Tuning a minibinder against a STAS/SEC14 domain-containing protein

The target is a STAS/SEC14 domain-containing protein: MKISTTQKRLEELSEIKYEVHIGKSSEVNYLEIMVLKFMGVYGFGSTGNSDAIFMRAIGEAVLEAWEPGALIIDLSELSYEWGDQLEYVFGMGSYKYRDMPFPIALIVGDKSEEAIRTLLVGIKSTKGLNEIGWVFKEISDAWNYIETKLKEYDSQKLL

The starting binder, our first template, is: NVIIFTPAEQDALRPYAQELNEIEKGGQIEAFLDALIAGDKDRARDIVREHLGDYLSDDDIDAMVDELADFYANQ

Backbone model:
């Protein structure tokens, strides 16, 4: 029997870069908040499918490694025009945290905000970015949203 | 199914990026592009109307399809 293998690296899927930053929640001081930042260019249409696979795989791995109580996905330095698989990325952690509240916020930048808005609410919708509830343009607003959610869940004894 | 776009295709398609995203979410992006490449404007218009008919006028649909079909005819 001949066994043939080829070495693979996750970075073959995408040139998108990522950074993980972790801070402590001030409202629920035994929990940590992860900021997962992606930087670069999301591929045009289905060219971006490999980027979505990479981003989701990285997300699941870092959530497993550090197990934060909440997540901010920071796309402020990601260029995104279209491709429906980006929405798949937003599902990261759904299985791991299926039995507990796990608040997620999204940060968008100037090169992605309208495209992400229409991805989330549809091209026909007049619903603004600020009406989506979990999507922001600034890290401070996303962080405050997350702290509010964590405080609410803690007061309800759900954590 | 990954569709690789040339720089020229990206430039031609970019004005319609969000319309293309709606067609893709509806599962017909490959069929739409195939129709454009084949010059089948009737099929291309039918696909756009199915996903975007409540958003685009018939004139807007015609303009989009004519422009993109002409681009592919000159590739």
């Amino acid at each position: 029997m001949k066994i043939s293998t080829t070495q693979k690296r996750l970075e073959e899927l995408s040139e998108i870069k990522y950074e993980v930053h972790i801070g402590k929640s001030s409202e629920v001081n035994y929990l940590e908040i992860m900021v997962l930042k992606f930087m670069g260019v999301y591929g045009f249409g289905s060219t971006g499918n490999s980027d979505a696979i990479f981003m989701r795989a990285i997300g699941e791995a870092v959530l497993e490694a550090w197990e934060p109580g909440a997540l901010i996905i920071d796309l402020s330095e990601l260029s995104y025009e279209w491709g429906d698989q980006l929405e798949y990325v937003f599902g990261m952690g759904s299985y791991k945290y299926r039995d507990m509240p796990f608040p997620i916020a999204l940060i968008v930048g100037d090169k992605s905000e309208e495209a992400i808005r229409t991805l989330l609410v549809g091209i026909k919708s007049t619903k603004g970015l600020n009406e989506i509830g979990w999507v922001f343009k600034e890290i401070s607003d996303a962080w405050n949203y997350i702290e509010t959610k964590l405080k609410e869940y803690d007061s309800q004894k759900l954590l | 199914n990954v569709i690789i776009f040339t720089p020229a295709e990206q430039d031609a398609l970019r004005p319609y990026a969000q319309e293309l995203n709606e067609i893709e979410k509806g599962g017909q992006i490959e069929a739409f592009l195939d129709a454009l490449i084949a010059g089948d404007k009737d099929r291309a218009r039918d696909i756009v109307r199915e996903h975007l008919g409540d958003y685009l006028s018939d004139d807007d649909i015609d303009a989009m399809v004519d422009e993109l079909a002409d681009f592919y005819a000159n590739q």

All structures here, and every rise or fall in binding, are computed predictions that no measurement has confirmed.

Problem: What happens when the binder takes F5->V/E19->F?

Solution: Computed binding goes down. In the template, loop residue F5 rests against the target's F44 and W82, while E19 in helix 2 touches the target's I123. The variant cannot be placed reliably. Valine may be too small to replace the ring, but either mutation could be responsible.

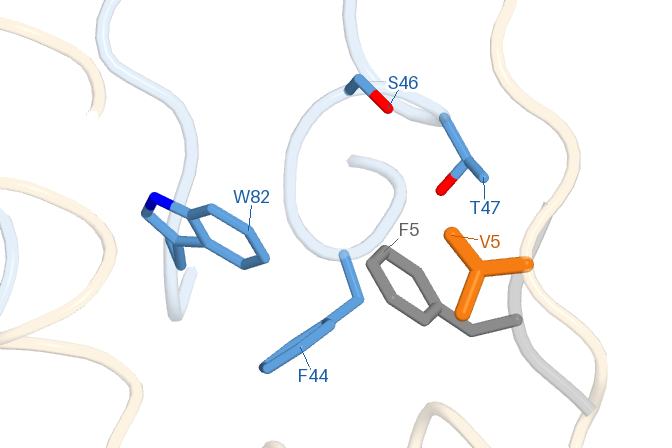
Binder mutation F5->V near target F44, S46, T47 and W82, with the old side chain gray, the new one orange and target residues blue. Here and below, any dashes link polar atoms that lie close in one sampled model; the text counts only contacts that most of the models share.

Problem: How does the binder fare with V2->I/D54->N, both in loops?

Solution: Computed binding goes down, and the binding position becomes uncertain. V2 only grazes the target's S46 and T47, whereas D54 forms a salt bridge with the target's K124. Neutral asparagine cannot keep that charge pairing, a plausible cost, though the mutations are not tested separately.

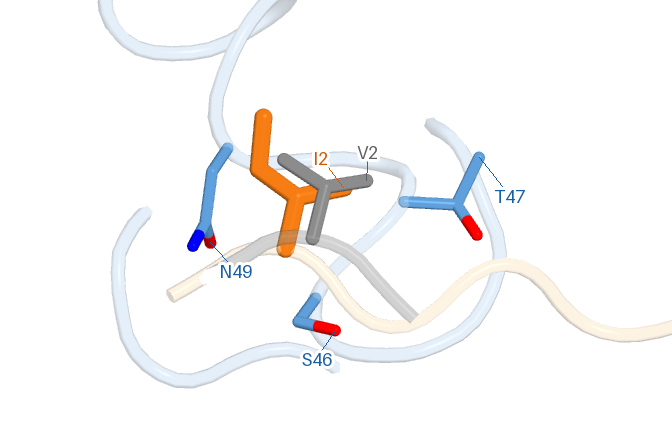
V2->I beside target S46, T47 and N49.

Problem: What does F5->M/I29->V do?

Solution: This pair sends computed binding down. F5 and I29, which sits in helix 3, both lean on the target's W82. Methionine gives up the flat ring and valine is a carbon shorter than isoleucine, so the cover over W82 may loosen. No dependable model of the complex emerges to check this.

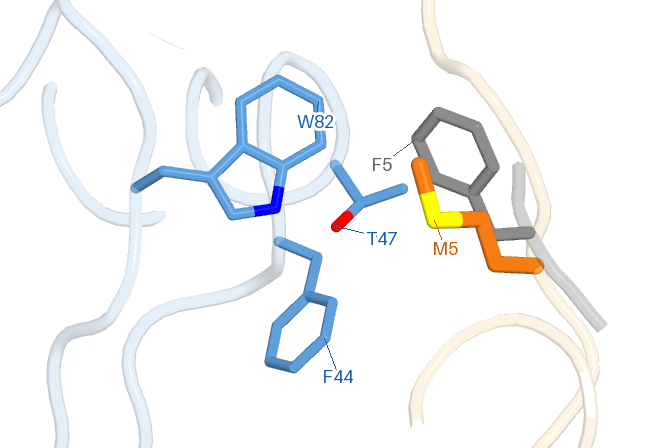
F5->M with target F44, T47 and W82.

Problem: What is the effect of A17->G in helix 2?

Solution: Computed binding goes down, with no clear docking arrangement. The methyl group of A17 lies against the target's W82. Glycine removes it and also tends to destabilize helices, so the loss could come from poorer packing, a floppier helix or both.

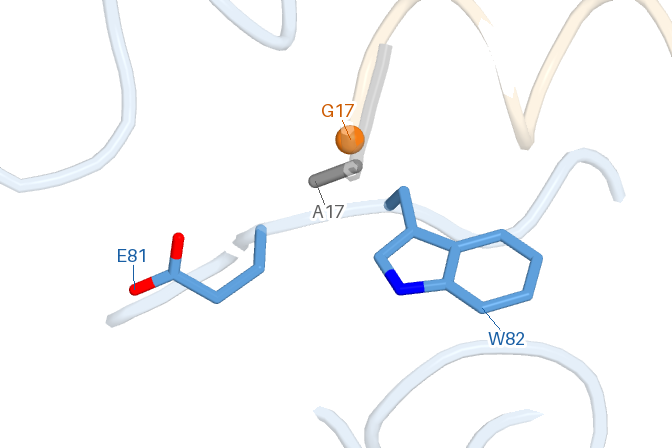
A17->G next to target E81 and W82.

Problem: What about F5->Y alone?

Solution: Computed binding stays about the same, and the template is unchanged. Tyrosine meets the target's F44 and W82 just as phenylalanine does. The ring appears to do the work, with the added hydroxyl tolerated.

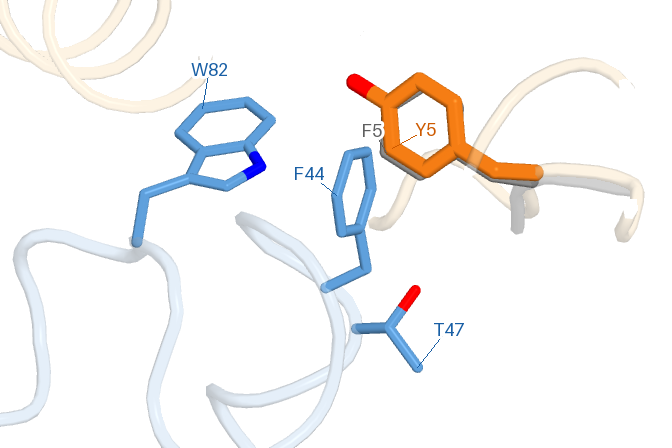
F5->Y alongside target F44, T47 and W82.

Problem: How does helix 2 respond to Q18->Y/E22->V?

Solution: Computed binding goes down sharply. In the template, Q18 touches the target's T118 and I123, and E22 both contacts I123 and hydrogen bonds to its backbone. Valine cannot make that bond, and tyrosine may crowd the site. Both explanations are tentative, since the variant has no trustworthy pose.

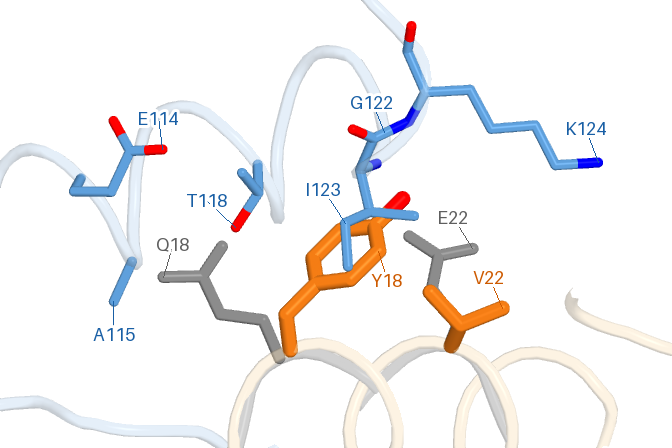
Q18->Y/E22->V laid onto the earlier design's pose, near target E114, T118, G122, I123 and K124.

Problem: What comes of F5->Y/A17->V?

Solution: Computed binding goes up, and this variant becomes the template. Y5 keeps the contacts with the target's F44 and W82. V17 now reaches F44 as well as W82, where alanine touched only W82. Since F5->Y alone is neutral, the gain points to valine, which probably fills more space against these rings. That also fits the loss seen with glycine.

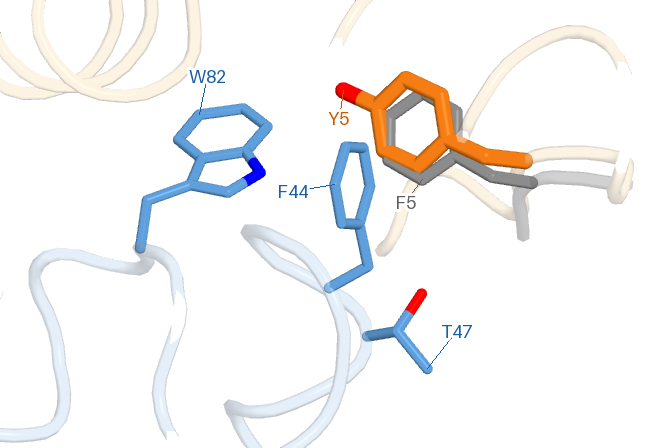
F5->Y shown with target F44, T47 and W82.

Problem: What does L52->K in helix 4 do?

Solution: Computed binding goes down a long way, and the binder finds no convincing position. L52 only brushes the target's I123, so its direct contact hardly explains the loss. The leucine may help hold the binder's helices together, a job that suits a charged lysine poorly.

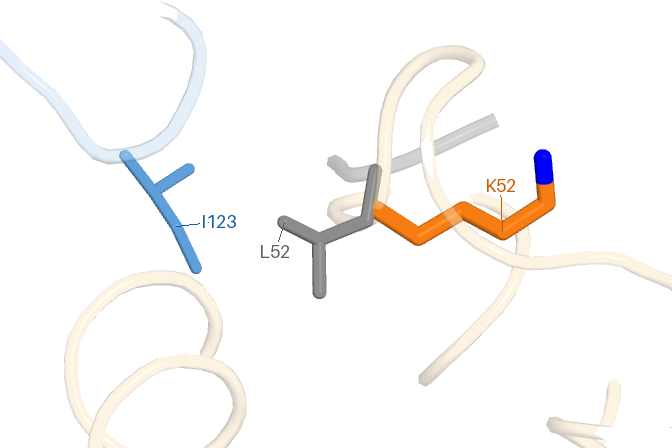
L52->K near target I123.

Problem: How does Y5->E/E22->N/D54->M turn out?

Solution: Computed binding goes down steeply, leaving the complex ill-defined. A charge replaces the ring that lies on the target's F44 and W82. The shorter N22 may not reach the backbone of the target's I123, and methionine cannot form D54's salt bridge with the target's K124. Any of these could contribute.

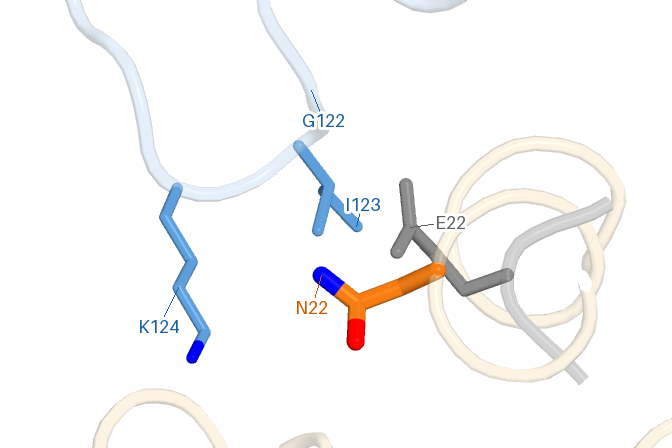
E22->N by target G122, I123 and K124.

Problem: What follows from N21->Q/H51->Y?

Solution: Computed binding goes up, and both mutations enter the template. In helix 2, N21 lies on the target's W82 and hydrogen bonds to the backbone of G83 and D84. The longer Q21 keeps the G83 bond and now packs against G83 and D84. In helix 4, H51 scarcely meets the target's K124, but Y51 hydrogen bonds to it through the binder's backbone. The binder's K25 loses contact with D84. The fit may improve at either site, so neither mutation can be singled out.

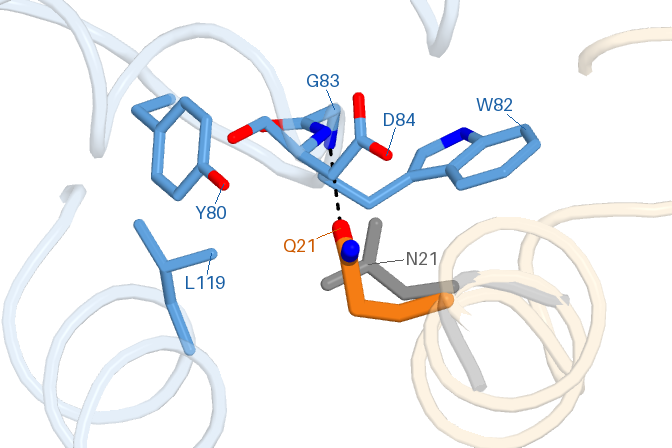
N21->Q among target Y80, W82, G83, D84 and L119.

Problem: What does the loop mutation Y55->F change?

Solution: Computed binding holds roughly level, so the template keeps Y55. Either ring sits against the target's I123 and K124, suggesting the hydroxyl matters little. Elsewhere, the binder's R14 and K25 gain packing on the target's E81 and D84, respectively. Meanwhile E22 loses its hydrogen bond to I123, and E24 loses its bond and packing with D84.

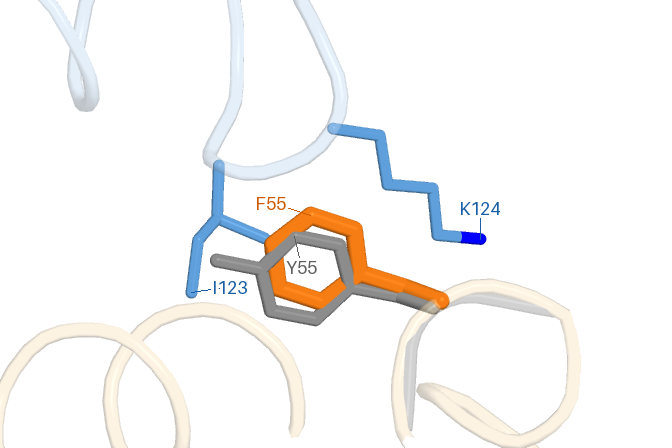
Y55->F against target I123 and K124.

Problem: What is the result of I23->L in helix 2?

Solution: Computed binding goes up, and L23 is carried forward. Neither side chain makes lasting contact with the target. Nearby, Q21 gains a hydrogen bond to the backbone of the target's D84, while E22 loses its bond to I123. Leucine favors helices more than isoleucine does, so it may steady or slightly reposition this stretch.

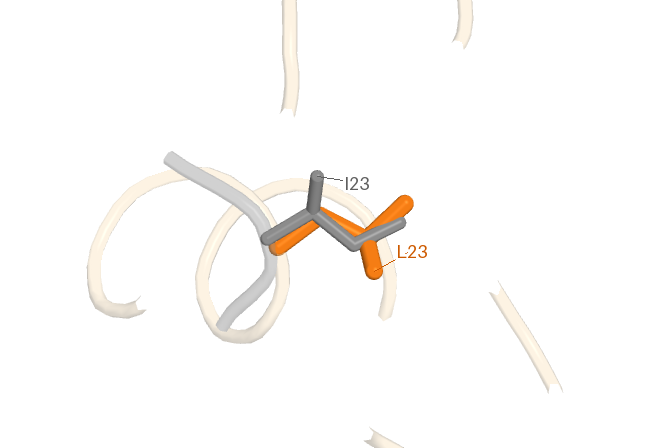
I23->L, with no target residue close enough to draw.

Problem: How does the binder do with I4->V/P7->E/R49->E?

Solution: Computed binding goes up, making this the new template. Loop position 4 only skims the target's T47 before and after, and neither position 7 in helix 1 nor position 49 in helix 4 has a steady partner on the target. The binder becomes more negative, but the contacts do not explain the gain.

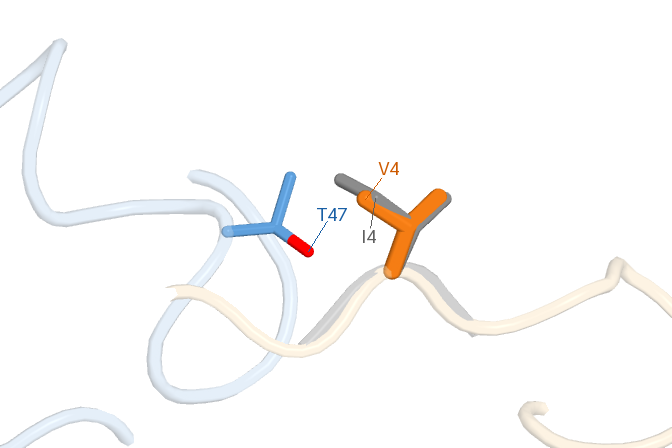
I4->V near target T47.

Problem: What happens with L20->W/I29->V/Y55->F?

Solution: Computed binding goes down heavily, and the variant's placement is unreliable. L20 in helix 2 and I29 both press on the target's W82, while Y55 lies on I123 and K124. Y55->F was neutral in an earlier template, which casts suspicion on the other mutations. Tryptophan may overfill the space around W82, and valine may leave a gap.

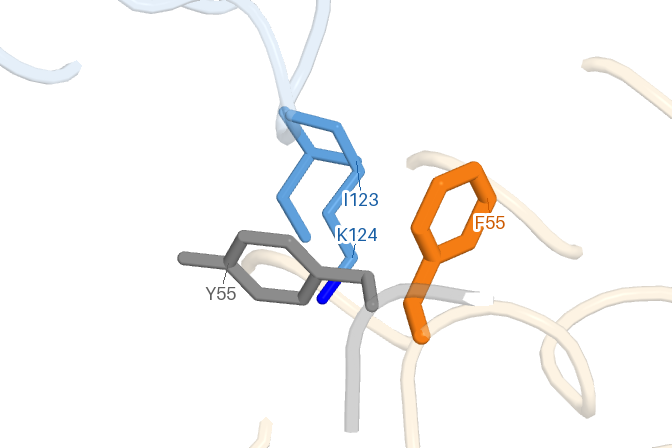
Y55->F beside target I123 and K124.

Problem: What does the charge reversal E24->K in helix 2 do?

Solution: Computed binding goes down by a wide margin. E24 sits close to the target's D84, a like charge, and K24 does form a salt bridge there while still touching W82. However, it gives up glutamate's packing on G83 and D84 and its hydrogen bond to the D84 backbone. The binder's Q21 loses its bond to that backbone too. The fit along this loop seems to be worth more than an opposite charge.

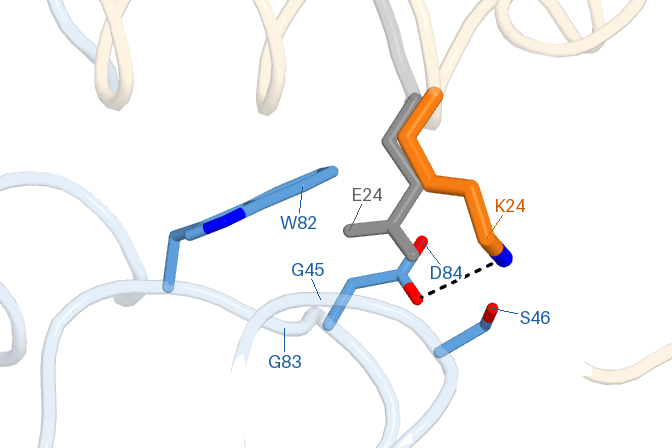
E24->K with target G45, S46, W82, G83 and D84.

Problem: What is the outcome of I3->W/Y5->N in the opening loop?

Solution: Computed binding goes down markedly. The backbone of I3 hydrogen bonds to the target's S46 and T47. W3 keeps only the S46 bond, but adds packing on G45, S46 and W82. N5 lets go of F44 and W82 and merely grazes T47.

Further along, the binder's R14 and Q21 pick up contacts with the target's F44 and L119, respectively, and E22 regains its bond to I123, while Q21 loses its bond to D84. The new contacts may fail to make up for the missing ring at position 5, though W3 could carry its own cost.

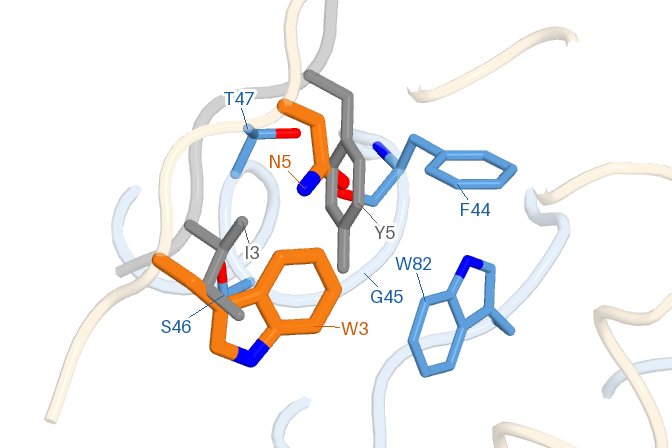
I3->W/Y5->N around target F44, G45, S46, T47 and W82.

Problem: How does E22->K/Y55->F perform?

Solution: Computed binding goes down substantially. K22 still touches the target's I123, and F55 still rests on I123 and K124. The losses appear at the binder's Q21, which gives up its packing on W82 and its hydrogen bonds to Y80 and the D84 backbone. With Y55->F neutral earlier, lysine is the likelier cause, perhaps because a positive charge near the target's K124 shifts helix 2.

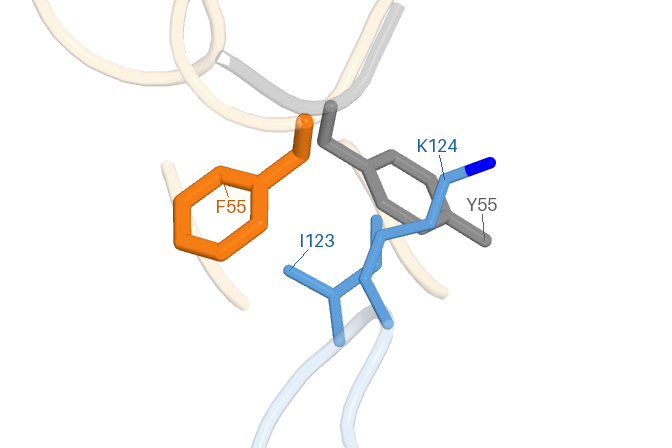
Y55->F next to target I123 and K124.

The best design is the template completed by I4->V/P7->E/R49->E, which also carries F5->Y/A17->V/N21->Q/I23->L/H51->Y. Its computed binding is far above the starting binder's, and its interface is modelled with confidence.

Its sequence is: NVIVYTEAEQDALRPYVQELQELEKGGQIEAFLDALIAGDKDRARDIVEEYLGDYLSDDDIDAMVDELADFYANQ

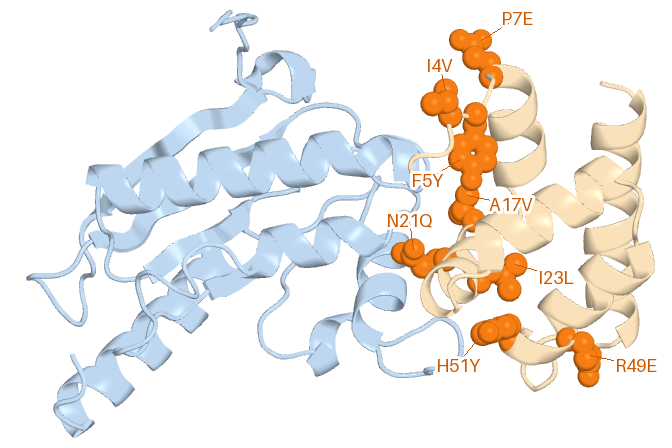
The final complex, with the target pale blue, the binder pale orange and side chains that differ from the start as orange spheres.

For this target, the predictions favor a close hydrophobic fit around F44 and W82. That means phenylalanine or tyrosine at binder position 5, valine at 17, and keeping L13, L20 and I29. Every variant lacking a ring at position 5 has lower computed binding, although each also carries other mutations.

Beside that patch, the models favor polar side chains that reach the target's backbone at G83 and D84. The binder's Q21 and E24 do so, and Q21 also bonds to the target's Y80 in the final design. At the edges, the backbone of binder I3 holds target S46 and T47, and binder R14 pairs with target E81.

Around the target's I123 and K124, the predictions favor a ring at binder position 55 and keeping Q18, E19, E22 and D54, though these four were only changed in combinations. Y51 and the indirectly acting L23 also belong to the favored design.

The changes to avoid are glycine at 17, lysine at 24 or 52, and probably lysine at 22 or extra bulk at 20. Even a new salt bridge can lower computed binding when it comes with the loss of packing and backbone hydrogen bonds.